The site on this lipocalin family protein from Dyadobacter mixes aliphatic and aromatic side chains with acidic and basic ones, spread over β-strands and their loops. A binder has to cover the nonpolar surface while accommodating charges that are costly to strip of water.

Target sequence: MDYMKDIRKILGIFMFVLFVAGCKNDEIDPRQAILGKWEEFYLGNGEYRPPIVKPLASRQFLPDSILLEYVYATKQTYTRKYWIDTLLNIGTLREDGYLLRFYYTPKFYADTMELQAENSTPIFSVSKWKRIN

The binder starts as this 120-residue nanobody (VHH): EVQLVESGGGLVQPGGSLTLSCAASGSIDVILLMAWYRQAPGKKRELVAEINLVLETNYMDSVKGRFTISRDNAKNSVYLQMNSLRAEDTAVYYCAALVTSRYLPGSSHWGQGTLVTVSS

All structures and binding outcomes described here are computed, and none is an experimental measurement. Numbering runs sequentially along each chain and follows no antibody scheme. Each round makes its swaps in the best design so far and is compared with it.

Round 1 applies L104->I + S108->R in CDR3, and the pair is expected to hurt. In the starting binder, L104 rests against target F102 and hydrogen-bonds through its backbone to target R80, while S108 lies against target F124. The variant cannot be placed reliably on the target, so there are no new contacts to explain the loss. Either the β-branched isoleucine or the bulky, charged arginine could be responsible, and neither is kept.

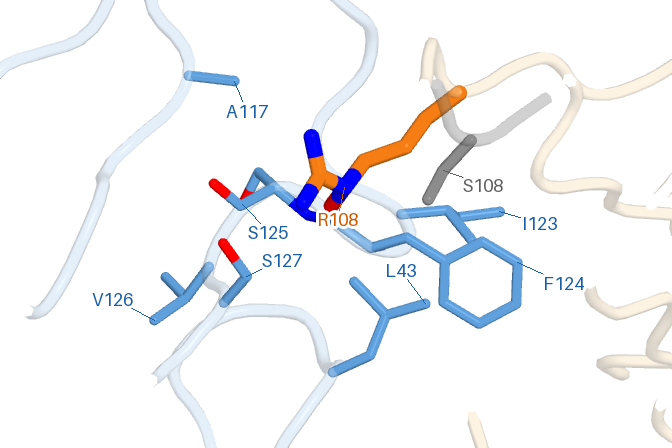
S108->R near target L43, I123 and F124, with the old side chain in gray, the new one in orange and target residues in blue. Dashes in these pictures mark polar contacts in a single prediction; the text counts only contacts that most of the models share.

Round 2 tries E56->I in CDR2, which is expected to make little difference. The glutamate forms a salt bridge with target K54, whereas isoleucine can only lie against that lysine. Elsewhere, binder K44 loses its salt bridge to target E47, and binder D29 gains a hydrogen bond to target Y78. The ion pair with K54 appears dispensable, or is offset by such shifts. The starting design stays.

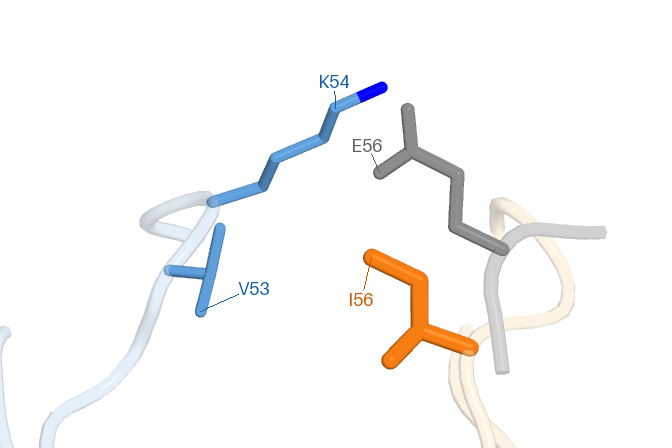
E56->I beside target V53 and K54.

In round 3, V30->S + L104->Q is expected to leave binding about where it was. In CDR1, serine only grazes target T74, which valine had leaned on. Glutamine preserves both the backbone hydrogen bond to target R80 and the contact with target F102, suggesting that position 104 can accept a polar tip. Binder R102 loses its bonds to target R80 and E95 without an evident net cost. The swaps are not carried forward.

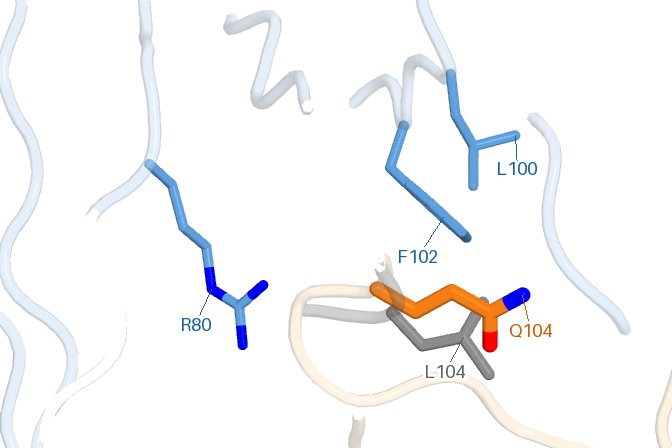
L104->Q with target R80, L100 and F102.

Round 4 introduces S101->W + L104->Y, a combination expected to hurt. Both original residues offer their backbones to target R80, and no dependable bound arrangement emerges once they are replaced. Large rings may disturb the loop shape that presents this backbone, although their separate effects are unknown. Both are dropped.

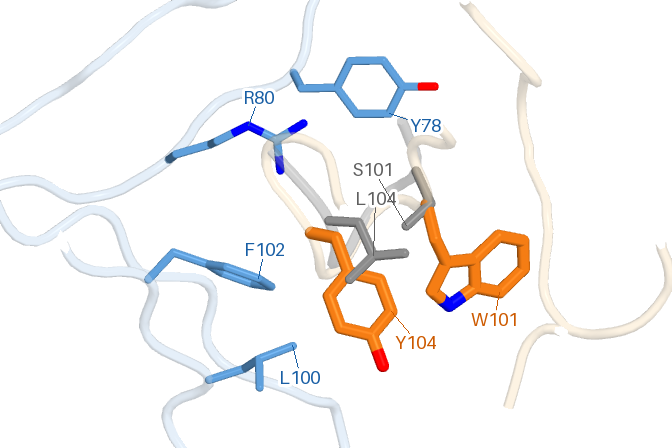
S101->W + L104->Y among target Y78, R80, L100 and F102.

For round 5 the swap is S108->V, and no appreciable change is expected. Valine keeps the contact with target F124 and also reaches target L43, while binder T100 picks up a hydrogen bond to target E69. These extra contacts bring no predicted benefit, and the starting design remains the best so far.

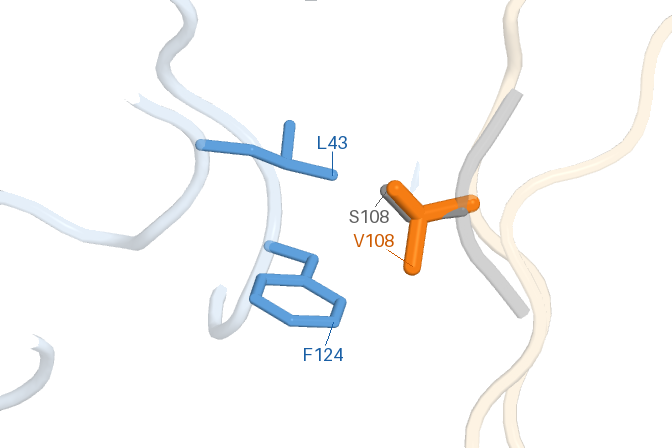
S108->V next to target L43 and F124.

Round 6 makes the CDR3 swap L98->K, which is expected to help greatly. Leucine touches only target L43. Lysine retains that contact, adds target F124 and forms a salt bridge with target E40. The likely explanation is that its methylene chain serves the nonpolar patch while its amine reaches the neighboring acid. Elsewhere, binder D29 engages target Y78, binder L33 shifts from target L56 to L43, and binder K44 lets go of target E47. This becomes the best design so far.

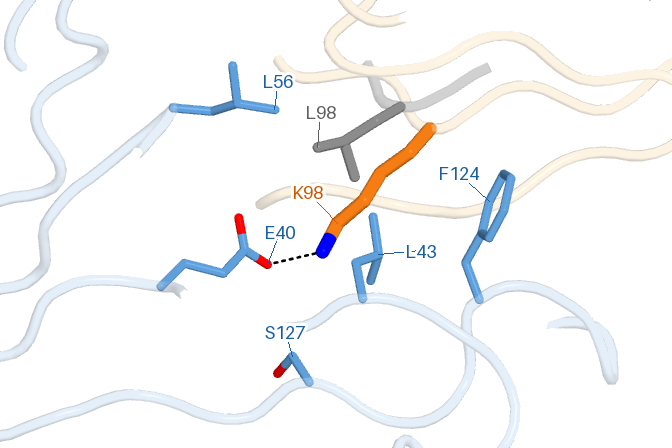
L98->K with target E40, L43 and F124.

In round 7, Y103->R + S108->R is expected to hurt severely. Binder Y103 lies against target T92 and R94, and arginine there gives up T92 while bringing a positive charge close to R94. Binder S108, which in this design hydrogen-bonds to the backbone of target I123 and touches I123 and F124, trades all of that for contact with target L43. Charge repulsion and the lost hydrogen bond are both plausible causes. The pair is discarded.

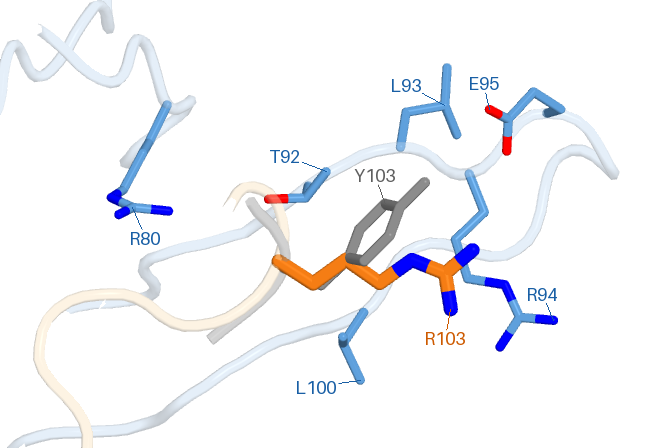
Y103->R near target T92, R94 and E95.

Round 8 tests S101->V, and this single swap is expected to hurt badly. Serine bonds to target R80 through its backbone, which valine could do in principle, yet the variant yields no trustworthy model of the complex. The side chain may therefore matter indirectly, with a small polar residue allowing a loop conformation that larger hydrophobic ones disfavor. That reading also fits the tryptophan of round 4. Serine stays.

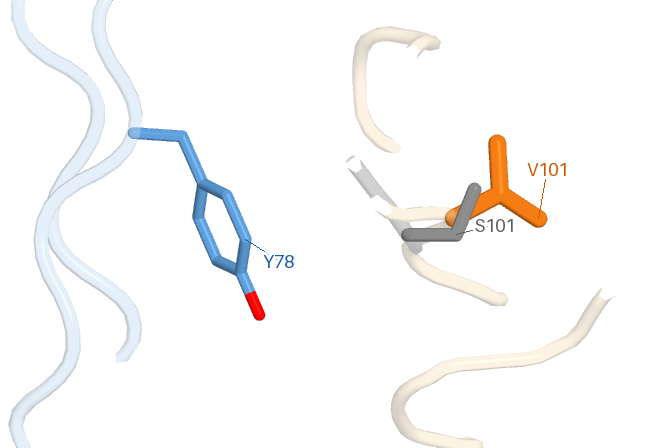
S101->V beside target Y78.

Round 9 brings L33->A + G106->R, which together are expected to help. Glycine in CDR3 has no lasting contact with the target, whereas arginine forms salt bridges with target E40 and E69 and lies against target W129. These gains appear to outweigh its closeness to the like-charged target R59. In CDR1, alanine gives up target L43 but still touches target F124, and binder K98 gains a hydrogen bond to the F124 backbone. The arginine offers the more obvious explanation, but neither swap is tested alone. Both join K98 in the best design so far.

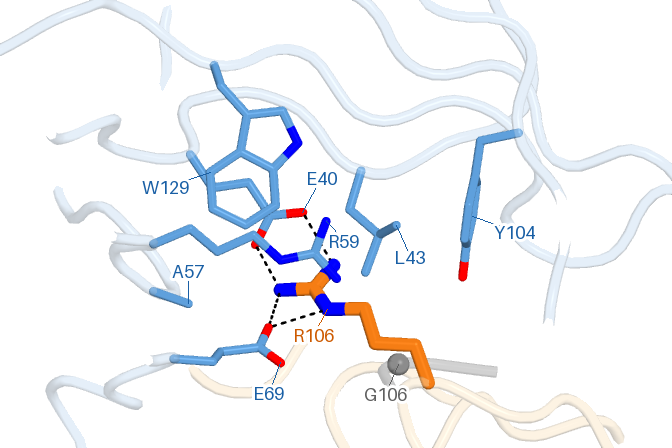
G106->R among target E40, R59, E69 and W129.

With P105->I in round 10, binding is expected to stay much the same. Isoleucine covers the surface that proline does, formed by target R80, I90, G91 and F102. Nonpolar bulk thus seems to matter more here than the backbone constraint of the proline ring. With nothing gained, proline is retained.

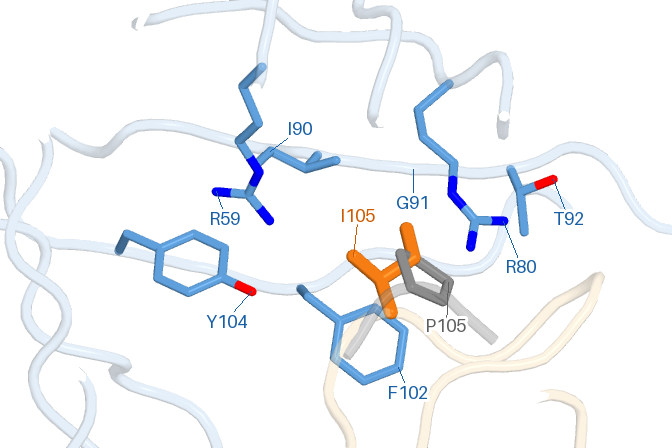
P105->I with target R80, I90, G91 and F102.

Round 11 applies N52->D + S108->R and is expected to hurt considerably. In CDR2, asparagine touches target L56, while aspartate finds no consistent partner. Arginine at 108 still meets target I123 but lacks the hydrogen bond that serine makes to its backbone. Either new charge might be poorly accommodated. Every pair containing S108->R has fared worse, which casts suspicion on that swap without isolating it. Neither change is kept.

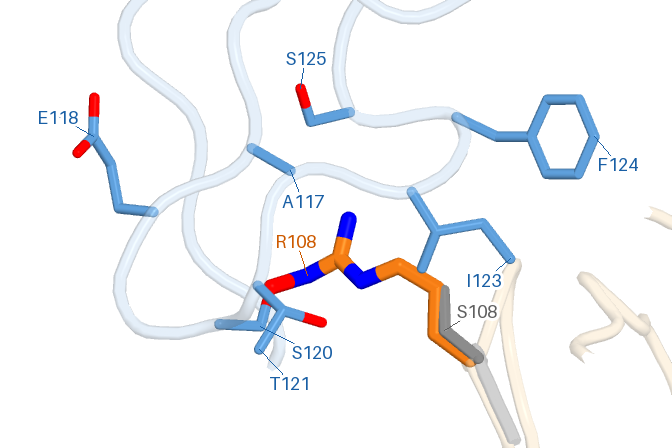
S108->R near target T121, I123 and F124.

In round 12, L53->I + T100->M is expected to help. Isoleucine in CDR2 touches target A73, as leucine did. In CDR3, threonine reaches only target Y78, whereas methionine extends across target E69 and V71 as well. Binder L104 also regains its backbone hydrogen bond to target R80, and binder P105 moves from target R80 and I90 toward T92. Better coverage by the long, flexible methionine is a reasonable inference, though the gain belongs to the pair. Both swaps are carried forward.

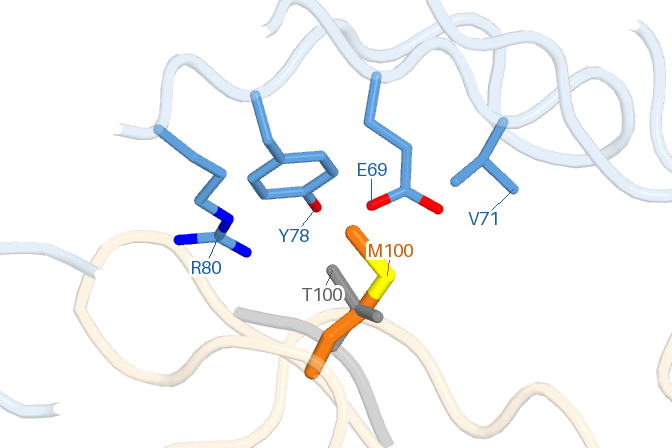
T100->M with target E69, V71, Y78 and R80.

Round 13 tries M100->L, a swap expected to be roughly neutral. Leucine keeps target Y78 but loses target E69 and V71. Since the prediction hardly moves, those additional contacts are apparently not essential, which tempers the explanation offered for round 12. Methionine stays.

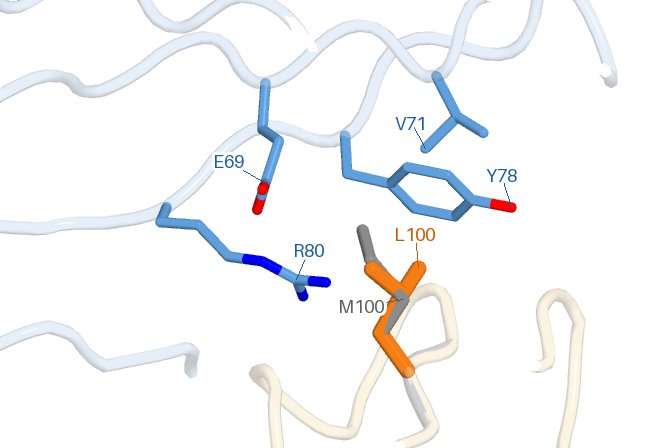
M100->L beside target E69, V71, Y78 and R80.

Round 14 makes the swap L104->F, which is expected neither to help nor to hurt. The backbone hydrogen bond to target R80 survives, but the ring does not reproduce leucine's contact with target F102. Nearby gains and losses may cancel: binder R102, for example, picks up target Y78 and releases target R80. As with glutamine earlier, the side chain at 104 seems to have some latitude when the backbone bond holds. Leucine is retained.

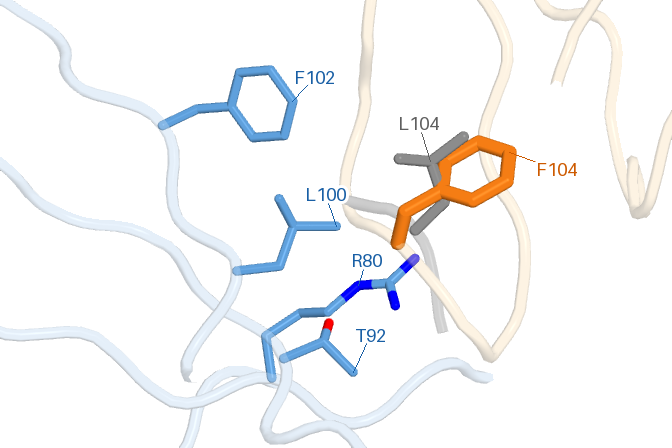
L104->F among target R80, T92, L100 and F102.

In round 15, M100->I is expected to hurt. Like leucine, isoleucine touches only target Y78, so its own contacts do not explain the difference. Here, however, the rest of CDR3 shifts: binder L104 loses its backbone bond to target R80, binder Y103 leaves target E95, and binder P105 trades target L100 for R80. Branching at the β-carbon, which isoleucine shares with the original threonine, may make the loop sit less well. The swap is rejected.

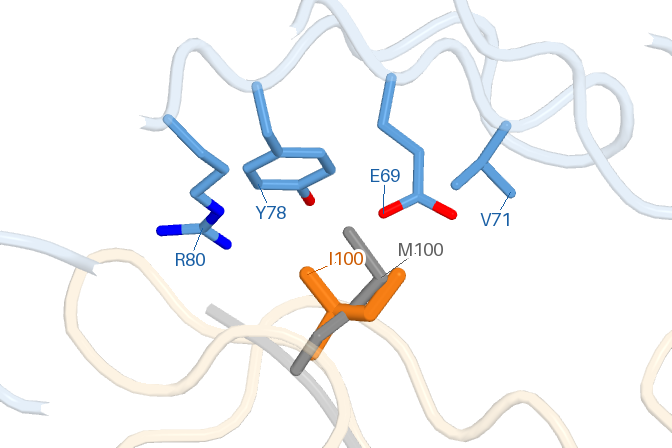
M100->I near target E69, V71, Y78 and R80.

The best design overall is that of round 12. It carries L33->A + L53->I + L98->K + T100->M + G106->R, has a confidently modelled interface and is predicted to bind far better than the start.

Final sequence: EVQLVESGGGLVQPGGSLTLSCAASGSIDVILAMAWYRQAPGKKRELVAEINIVLETNYMDSVKGRFTISRDNAKNSVYLQMNSLRAEDTAVYYCAAKVMSRYLPRSSHWGQGTLVTVSS

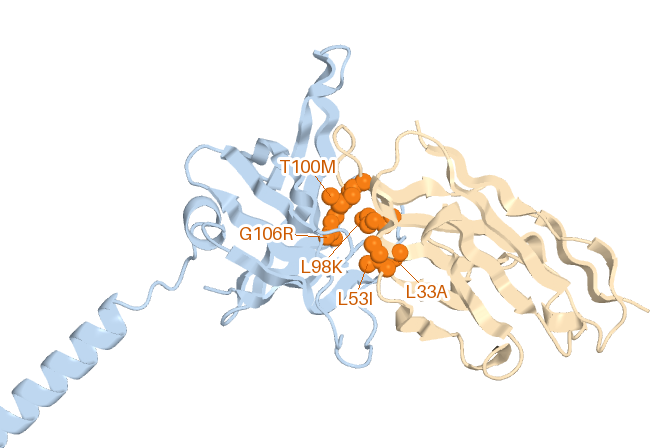
The whole final complex, with the target in pale blue, the binder in pale orange and the side chains that differ from the start as orange spheres.

For this target, the predictions favor an interface carried by CDR3, with long basic side chains at binder positions 98 and 106. Lysine at 98 is the only gain traced to a single swap. It first pairs with target E40, but in the final complex it holds target F124 while binder R106 pairs with target E40 and E69. Position 100 does best with a nonpolar side chain free of β-branching, methionine or leucine, against target Y78. The backbone of binder S101, R102 and L104 engages target R80, with serine preferred at 101, and either proline or isoleucine at 105 covers target F102. A small residue suits position 108, beside the target I123 and F124 patch that binder A33, A96 and W110 help to cover.

The predictions disfavor valine at binder position 101 and isoleucine at 100. On the weaker evidence of paired swaps, they also argue against arginine at 108, or at 103 next to target R94. Added positive charge is favored where an acidic partner lies within reach, and added bulk where it leaves the CDR3 backbone seated on target R80.